The target is a bacterial protein with a MerR-type helix-turn-helix domain. Its site is largely helical, with nonpolar and aromatic side chains bordered by charged and polar ones.

Target sequence: MYTIGQLAKRHSISRSTLIYYDRKGILKSSGRSSSNYRAYSEGDAEKLERIIIFRNSGIPLSVIAEIIDKDTDEVESALEHRLTSINQEIQRLRSQQKIIVDLIKSKDTIQNTRIITKKKWVAMLQAAGLDETGMKNWHIEFEKSCPEAHQDFLESIGIADTEIDSIRAWSKNVI

Starting binder: SELREDMEFFLPRLRRWADRLRRKIDRADRSGGSSDEDGSRNSSRRRFLRMLEAMISRLEELLSN

A model of the two together, with the target as the first chain:
Amino acid sequence: MYTIGQLAKRHSISRSTLIYYDRKGILKSSGRSSSNYRAYSEGDAEKLERIIIFRNSGIPLSVIAEIIDKDTDEVESALEHRLTSINQEIQRLRSQQKIIVDLIKSKDTIQNTRIITKKKWVAMLQAAGLDETGMKNWHIEFEKSCPEAHQDFLESIGIADTEIDSIRAWSKNVI
Amino acid sequence: SELREDMEFFLPRLRRWADRLRRKIDRADRSGGSSDEDGSRNSSRRRFLRMLEAMISRLEELLSN
């Protein structure tokens, strides 16, 4: 059995948080000590650990209150909803990133920036020991192995969409 | 130098691709019942992995100088 202070210290939360959970019915103590203080069982401590995991995953406390005593299907549904929300936020942030990159590239030096980025990539391949044929073979093998990753890479070094299409087209043409 | 900075920029990315490619190859090998198409895809992946590893080794050598 744990006192409220022991349980709070064990999980690095405030006593006020535990009192709040008790008032809201999220986590009630299992009993009282001989001195009439709240007493928490090992089962209560395990339930608190689950509550903290869900809270740290960003699930709202109101949702945690609804699912903490529910079956596996309801918990799984809540986690899937949270994961969907996270994926949507990632997509939003990636879209914002692309807009900022495009704004930087719309300055006077956009064409020079793209040329410089391509030149840097070519210089890196040459430093790695690839001649012109080796660079072509590198792109050919990249396209064969991981076509979506090849697209993502070419975008990441700032190559224009029309040039990406050209590179991928000849990378697919095994001559 | 500018070239050294470029190499330091790309080297972690090449390592991540090599790691992902190794995991894809290992997963396909663990499946065990490979068709000829699965074997051909893994042969292409192994060729690209060798190219990536050679590039990584060369860049590491240049950065150590």

The binder has two helices and 65 residues, so residue numbers above 100 always belong to the target. All structures and binding effects here are computed, not measured. Each mutant is built on and compared with the reference, the best design so far.

## Mutant 1

Should L14->K/M51->L be considered a downgrade from the starting design? Yes, a predicted downgrade, so the reference stands. L51 lies against W138 and E141 as methionine did. L14 only grazed M124, whereas K14 meets W121, and the binder shifts, parting W17 from F153 and M55 from W138. A charge near this nonpolar surface may be the cost.

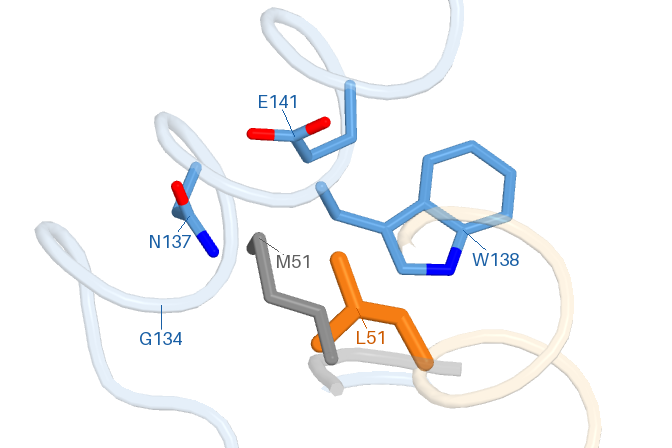
M51->L near the target's N137, W138 and E141, with the old side chain gray, the new one orange and target residues blue. In every panel, a dashed line is a polar contact in that particular model; the text goes by what most predictions agree on, which may be fewer bonds.

## Mutant 2

Is binding enhanced by F10->M/R45->N? Yes, predicted binding is enhanced, and this becomes the reference. In the first helix, flexible M10 keeps W121 and M124 while trading I157 for I116. In the second, N45 hydrogen-bonds to S145, which arginine merely rested against. E5 and D6 also gain salt bridges to R114. Either substitution could be responsible.

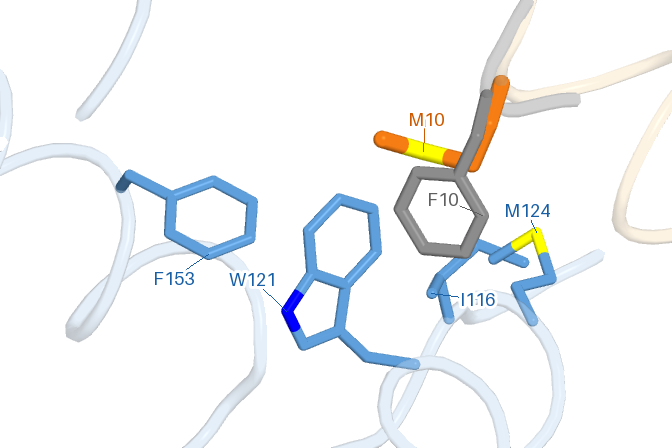
F10->M among I116, W121, M124 and F153, with the old binder laid onto the new pose.

## Mutant 3

Does M10->I/R20->F make this a weaker binder? Yes, weaker by prediction. Shorter, branched I10 keeps M124 but loses I116 and W121, suggesting that reach matters here. F20 only brushes C146, where arginine had no lasting contact.

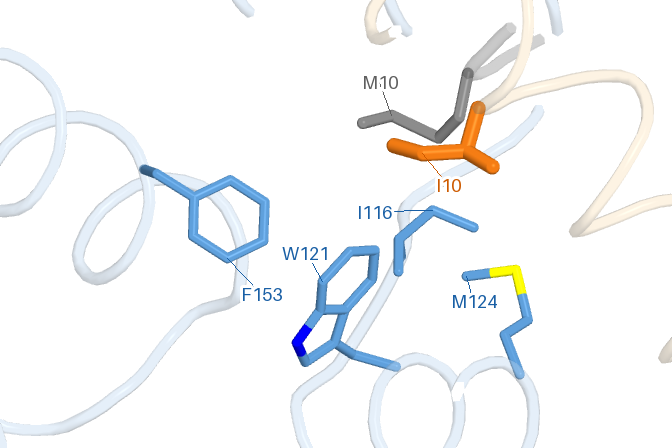
M10->I beside I116, W121, M124 and F153.

## Mutant 4

What is the outcome of L3->V/K24->Y/N45->R? A reduction in predicted binding. V3 no longer reaches A123 and M124, Y24 loses lysine's hydrogen bond to the S145 backbone, and R45 gives up asparagine's hydrogen bond to S145. Any of these losses could contribute.

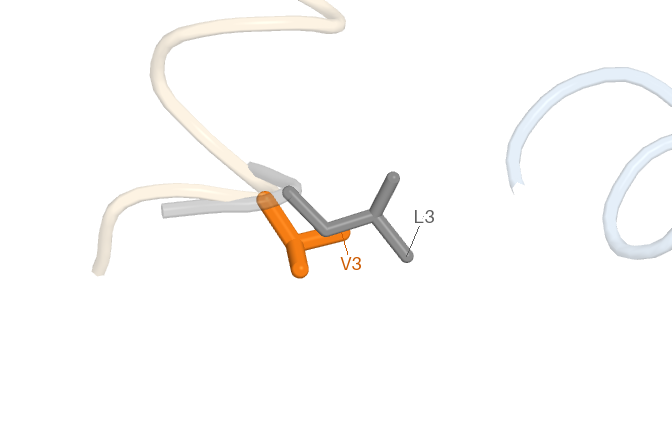
L3->V, with the old binder laid onto the new pose and no target residue close enough to draw.

## Mutant 5

What should M10->E/L14->Q do to target engagement? Probably nothing much, and the reference stays. E10 still lies against I116, W121 and M124, and Q14 against W121 as leucine did. Their unbranched stems may stand in for the nonpolar side chains, although W17 and M55 lose W138.

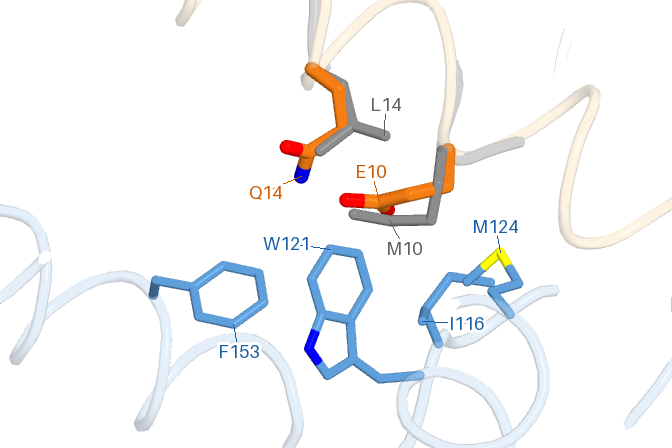
M10->E/L14->Q near I116, W121, M124 and F153.

## Mutant 6

Is E5->K/F9->L/F48->K a downgrade from the reference? Yes, a severe predicted downgrade, with no reliable binding arrangement. In the reference, E5 pairs with R114, F9 covers R114 and I116, and F48 nestles among W138, E141, F142 and S145. Putting lysine in that aromatic niche seems costly, but so might the charge reversal beside R114.

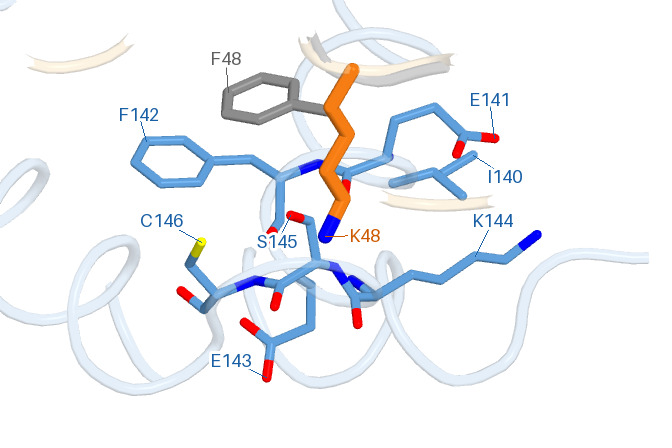
F48->K near E141, F142 and S145, with the mutant laid onto the earlier design's pose.

## Mutant 7

Does R47->I/M51->E/L59->I enhance binding? No, predicted binding is greatly diminished, and the binder cannot be placed with confidence. R47 had a salt bridge to E141, M51 lay against N137, W138 and E141, and L59 against A128. Removing a positive partner of E141 while adding an acid beside it plausibly causes repulsion.

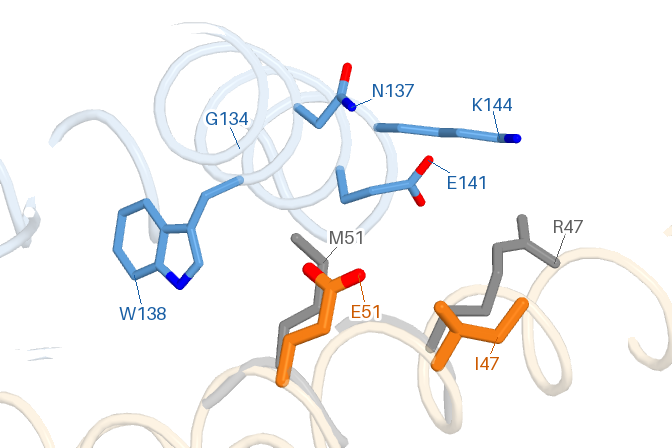
R47->I/M51->E near N137, W138, E141 and K144.

## Mutant 8

Might M10->K/S44->A weaken the binder? Yes, it is predicted to be weaker. A44 settles against K144, which serine only skimmed. K10 keeps W121 and M124 but loses I116, and the salt bridges from E2 to K120 and D6 to R114 disappear. Since glutamate was tolerated at position 10, the trouble may be positive charge near those basic target residues.

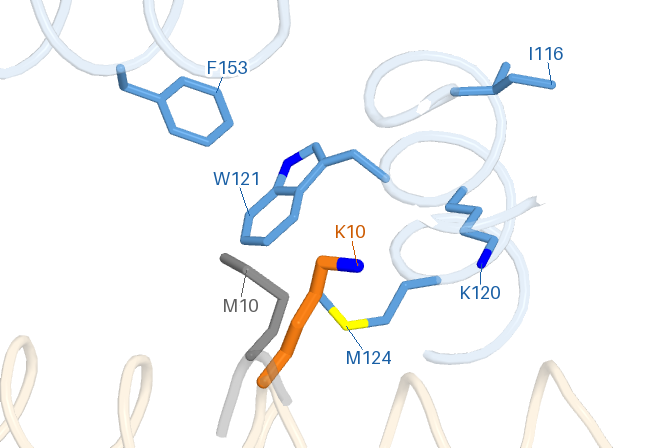
M10->K beside I116, K120, W121 and M124.

## Mutant 9

How does binding fare with D6->N/S31->A? It is predicted to fall. N6 still touches I116, K120 and M124 but, being neutral, loses aspartate's salt bridges to R114 and K120. Position 31 makes no lasting target contact either way, so the missing charge is the likelier cause.

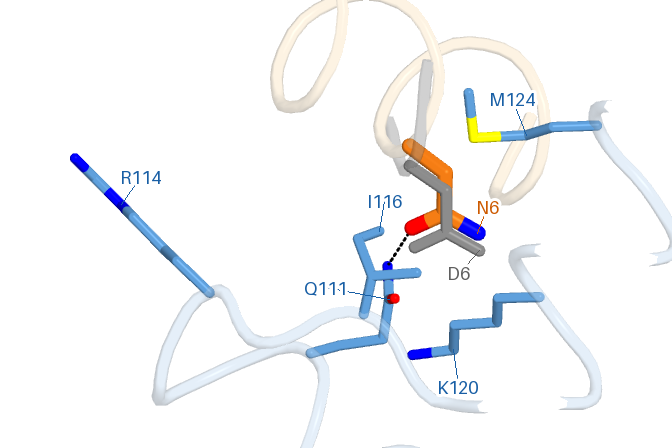
D6->N near R114, I116, K120 and M124.

## Mutant 10

What consequence do you predict for L3->Q/R58->Y? Probably far weaker engagement, as no dependable complex emerges. L3 had covered A123 and M124, and R58 rested on A128. Polar glutamine may suit that nonpolar patch poorly, or the tyrosine ring may crowd the helix around A128.

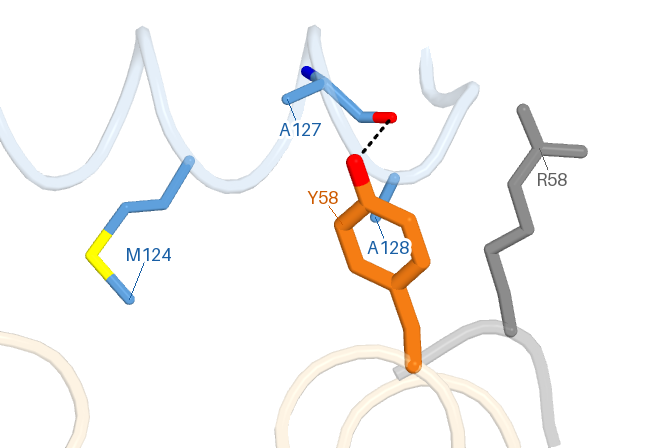
R58->Y near M124, A127 and A128.

## Mutant 11

Should L3->H/L14->Q count as a downgrade? Yes, a large predicted one, leaving the binder's placement uncertain. The leucines had touched A123 and M124 from position 3, and W121 from position 14. Q14 was tolerated in mutant 5, so suspicion falls on the polar histidine ring at position 3.

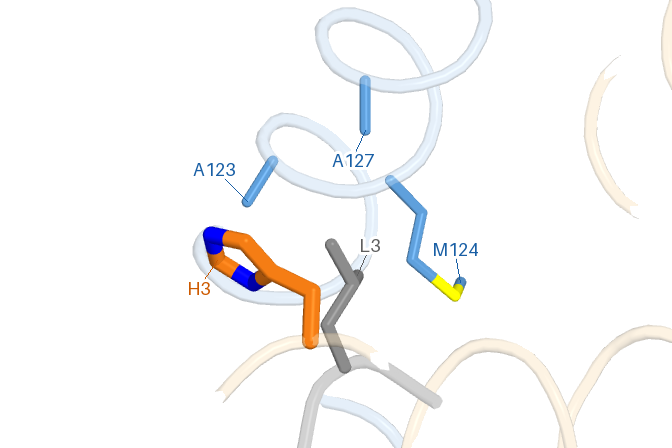
L3->H beside A123, M124 and A127.

## Mutant 12

Is binding enhanced by R41->Q/M55->L? Yes, the prediction improves, giving a new reference. R41 had no persistent contact, but the Q41 amide hydrogen-bonds to the backbone of K144 and S145. L55 keeps L125 and W138 while losing W121. The new hydrogen bonding is an attractive explanation, though leucine may also help.

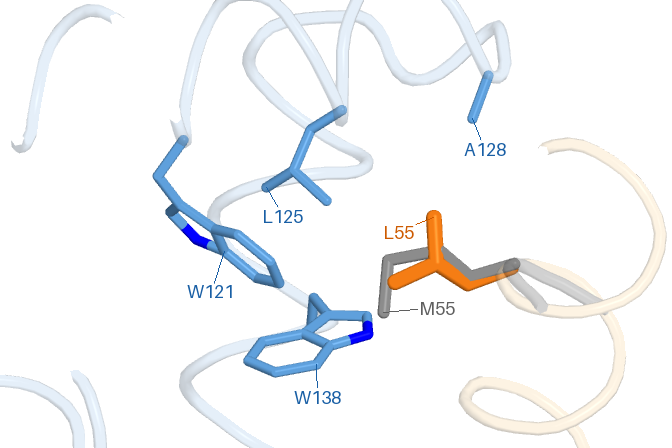
M55->L among W121, L125, A128 and W138.

## Mutant 13

Would L55->Y/R58->F make a weaker binder? Yes, far weaker by prediction, with no trustworthy fit. L55 had sat against L125 and W138, and R58 against A128. Rigid rings on neighboring turns of the second helix may be too bulky for this stretch.

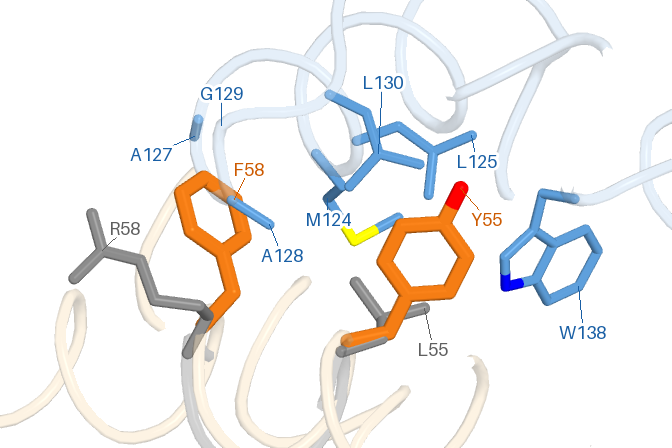
L55->Y/R58->F near L125, A128 and W138, with the mutant laid onto the earlier design's pose.

## Mutant 14

What is the outcome of E2->W/L21->W/R58->L? A large predicted reduction. L21 only skimmed S145 and C146, whereas W21 presses against both, plus F142 and A149, and hydrogen-bonds to S145. L58 keeps A128. However, W2 loses glutamate's salt bridge to K120, and Q41 loses its bond to K144. The contacts do not readily explain so large a drop.

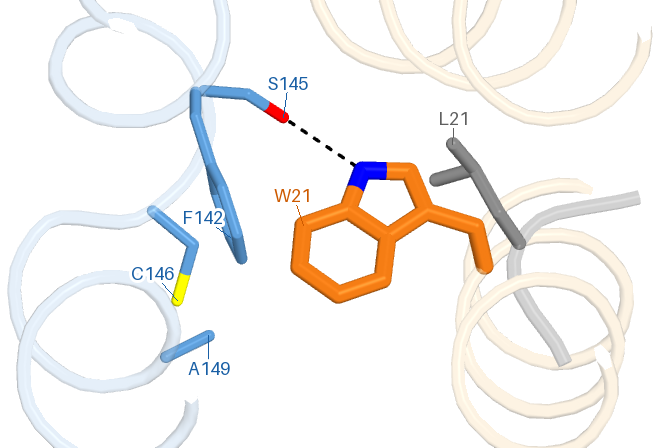
L21->W beside F142, S145, C146 and A149.

## Mutant 15

What should E2->K/L3->A/F9->H do to engagement? Probably weaken it. K2 forfeits the salt bridge to K120 and merely grazes Q111, A3 falls short of A123 and M124, and H9 keeps I116 but loses R114. A new hydrogen bond from R13 to S156 apparently cannot compensate.

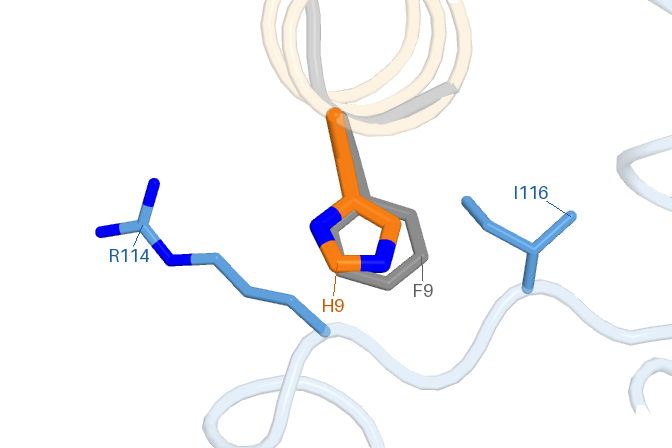
F9->H near R114 and I116, with the old binder laid onto the new pose.

## Mutant 16

Is S44->A/L52->N a downgrade? No, a predicted upgrade, and it becomes the reference. Helix-friendly A44 rests on K144, which serine hardly reached. N52 turns leucine's glancing touch on W138 into a hydrogen bond, although L55 loses that residue. The gain also suggests that A44 was not the problem in mutant 8.

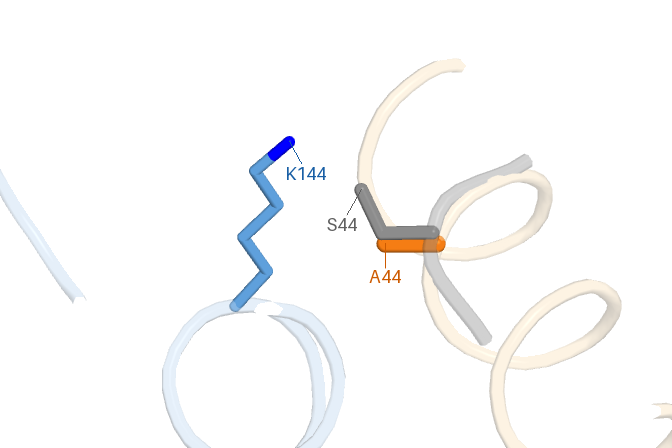
S44->A beside K144.

## Mutant 17

Does E5->L/W17->M/L59->F enhance binding? Yes, modelled binding is enhanced, and the substitutions carry forward. L5 lies along R114, where E5 no longer had a stable contact. F59 covers M124 and A128, which leucine only brushed. M17 keeps F142 but gives up W138 and F153, while M10 now reaches F153, R13 bonds to S156 and E2 pairs with R114. The credit cannot be divided among the substitutions.

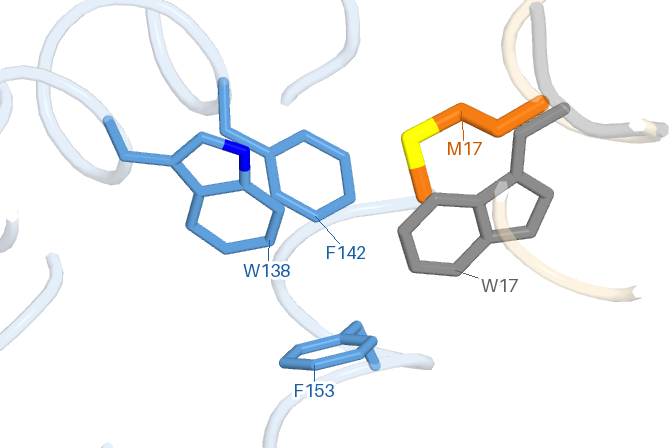
W17->M near W138, F142 and F153.

## Mutant 18

Does M51->L/S64->A weaken the binder? Not weaker, just equivalent in the prediction, so the reference is kept. L51 holds W138 and E141 while losing N137, and position 64 stays off the interface. Leucine's acceptability here points to K14 as the likelier liability in mutant 1.

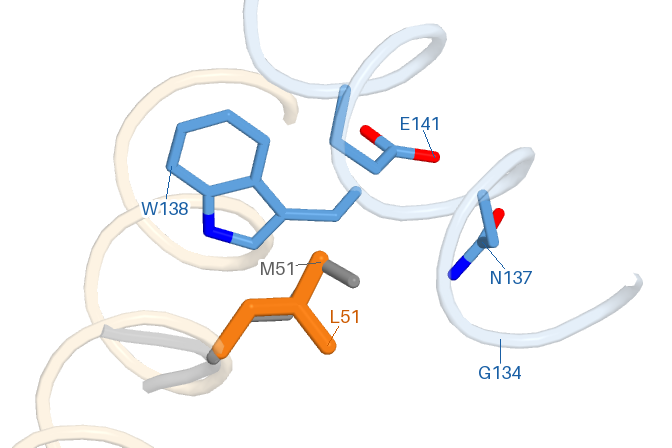
M51->L near G134, N137, W138 and E141.

## Mutant 19

What does L5->E/N52->S do to binding? The prediction is a reduction. E5 swaps leucine's packing on R114 for a salt bridge, but E2 moves from R114 to K120 and D6 loses K120, so the charges seem mostly to change partners. Shorter S52 loses asparagine's hydrogen bond and only brushes W138.

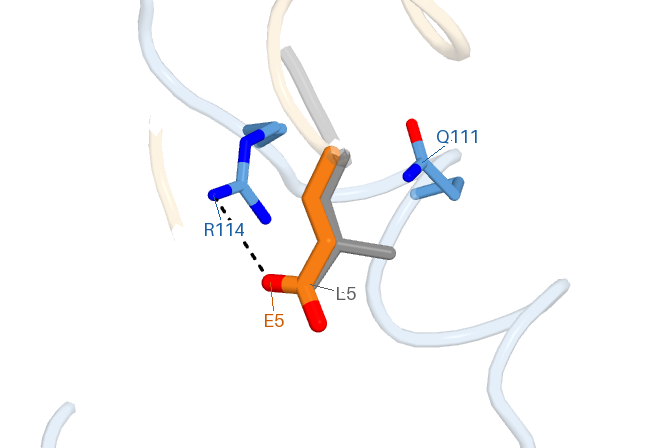
L5->E near Q111 and R114.

## What the predictions favor

The best design is mutant 17, predicted to bind far better than the start, with a confidently modelled interface. It carries E5->L/F10->M/W17->M/R41->Q/S44->A/R45->N/L52->N/M55->L/L59->F.

Final binder: SELRLDMEFMLPRLRRMADRLRRKIDRADRSGGSSDEDGSQNSANRRFLRMNEALISRFEELLSN

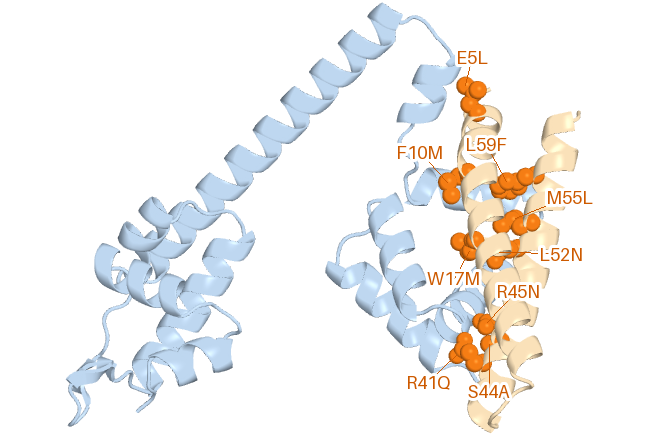
The final complex, with the target pale blue, the binder pale orange and side chains that differ from the start as orange spheres.

Because substitutions came in groups, preferences at single positions are inferences. On the first helix, the predictions favor acids at binder positions 2 and 6 facing the target's R114 and K120, with L5 and F9 lying along R114. Position 3 favors leucine against A123 and M124. Position 10 suits a long, flexible side chain without positive charge, reaching I116, W121 and M124.

On the second helix, they favor amides at 41, 45 and 52 for hydrogen bonds to K144, S145 and W138, with alanine at 44 and arginine at 47 opposite E141. The nonpolar face uses F48 between W138 and F142, methionine or leucine at 51, L55 against L125 and F59 over M124 and A128.

They disfavor small or polar residues at 3, loss of the acids at 2 and 6, lysine at 10, 14 or 48, an acid at 51, and aromatic rings at 55 or 58. Replacing R58 accompanied a large predicted loss each time, so arginine is the safer choice there.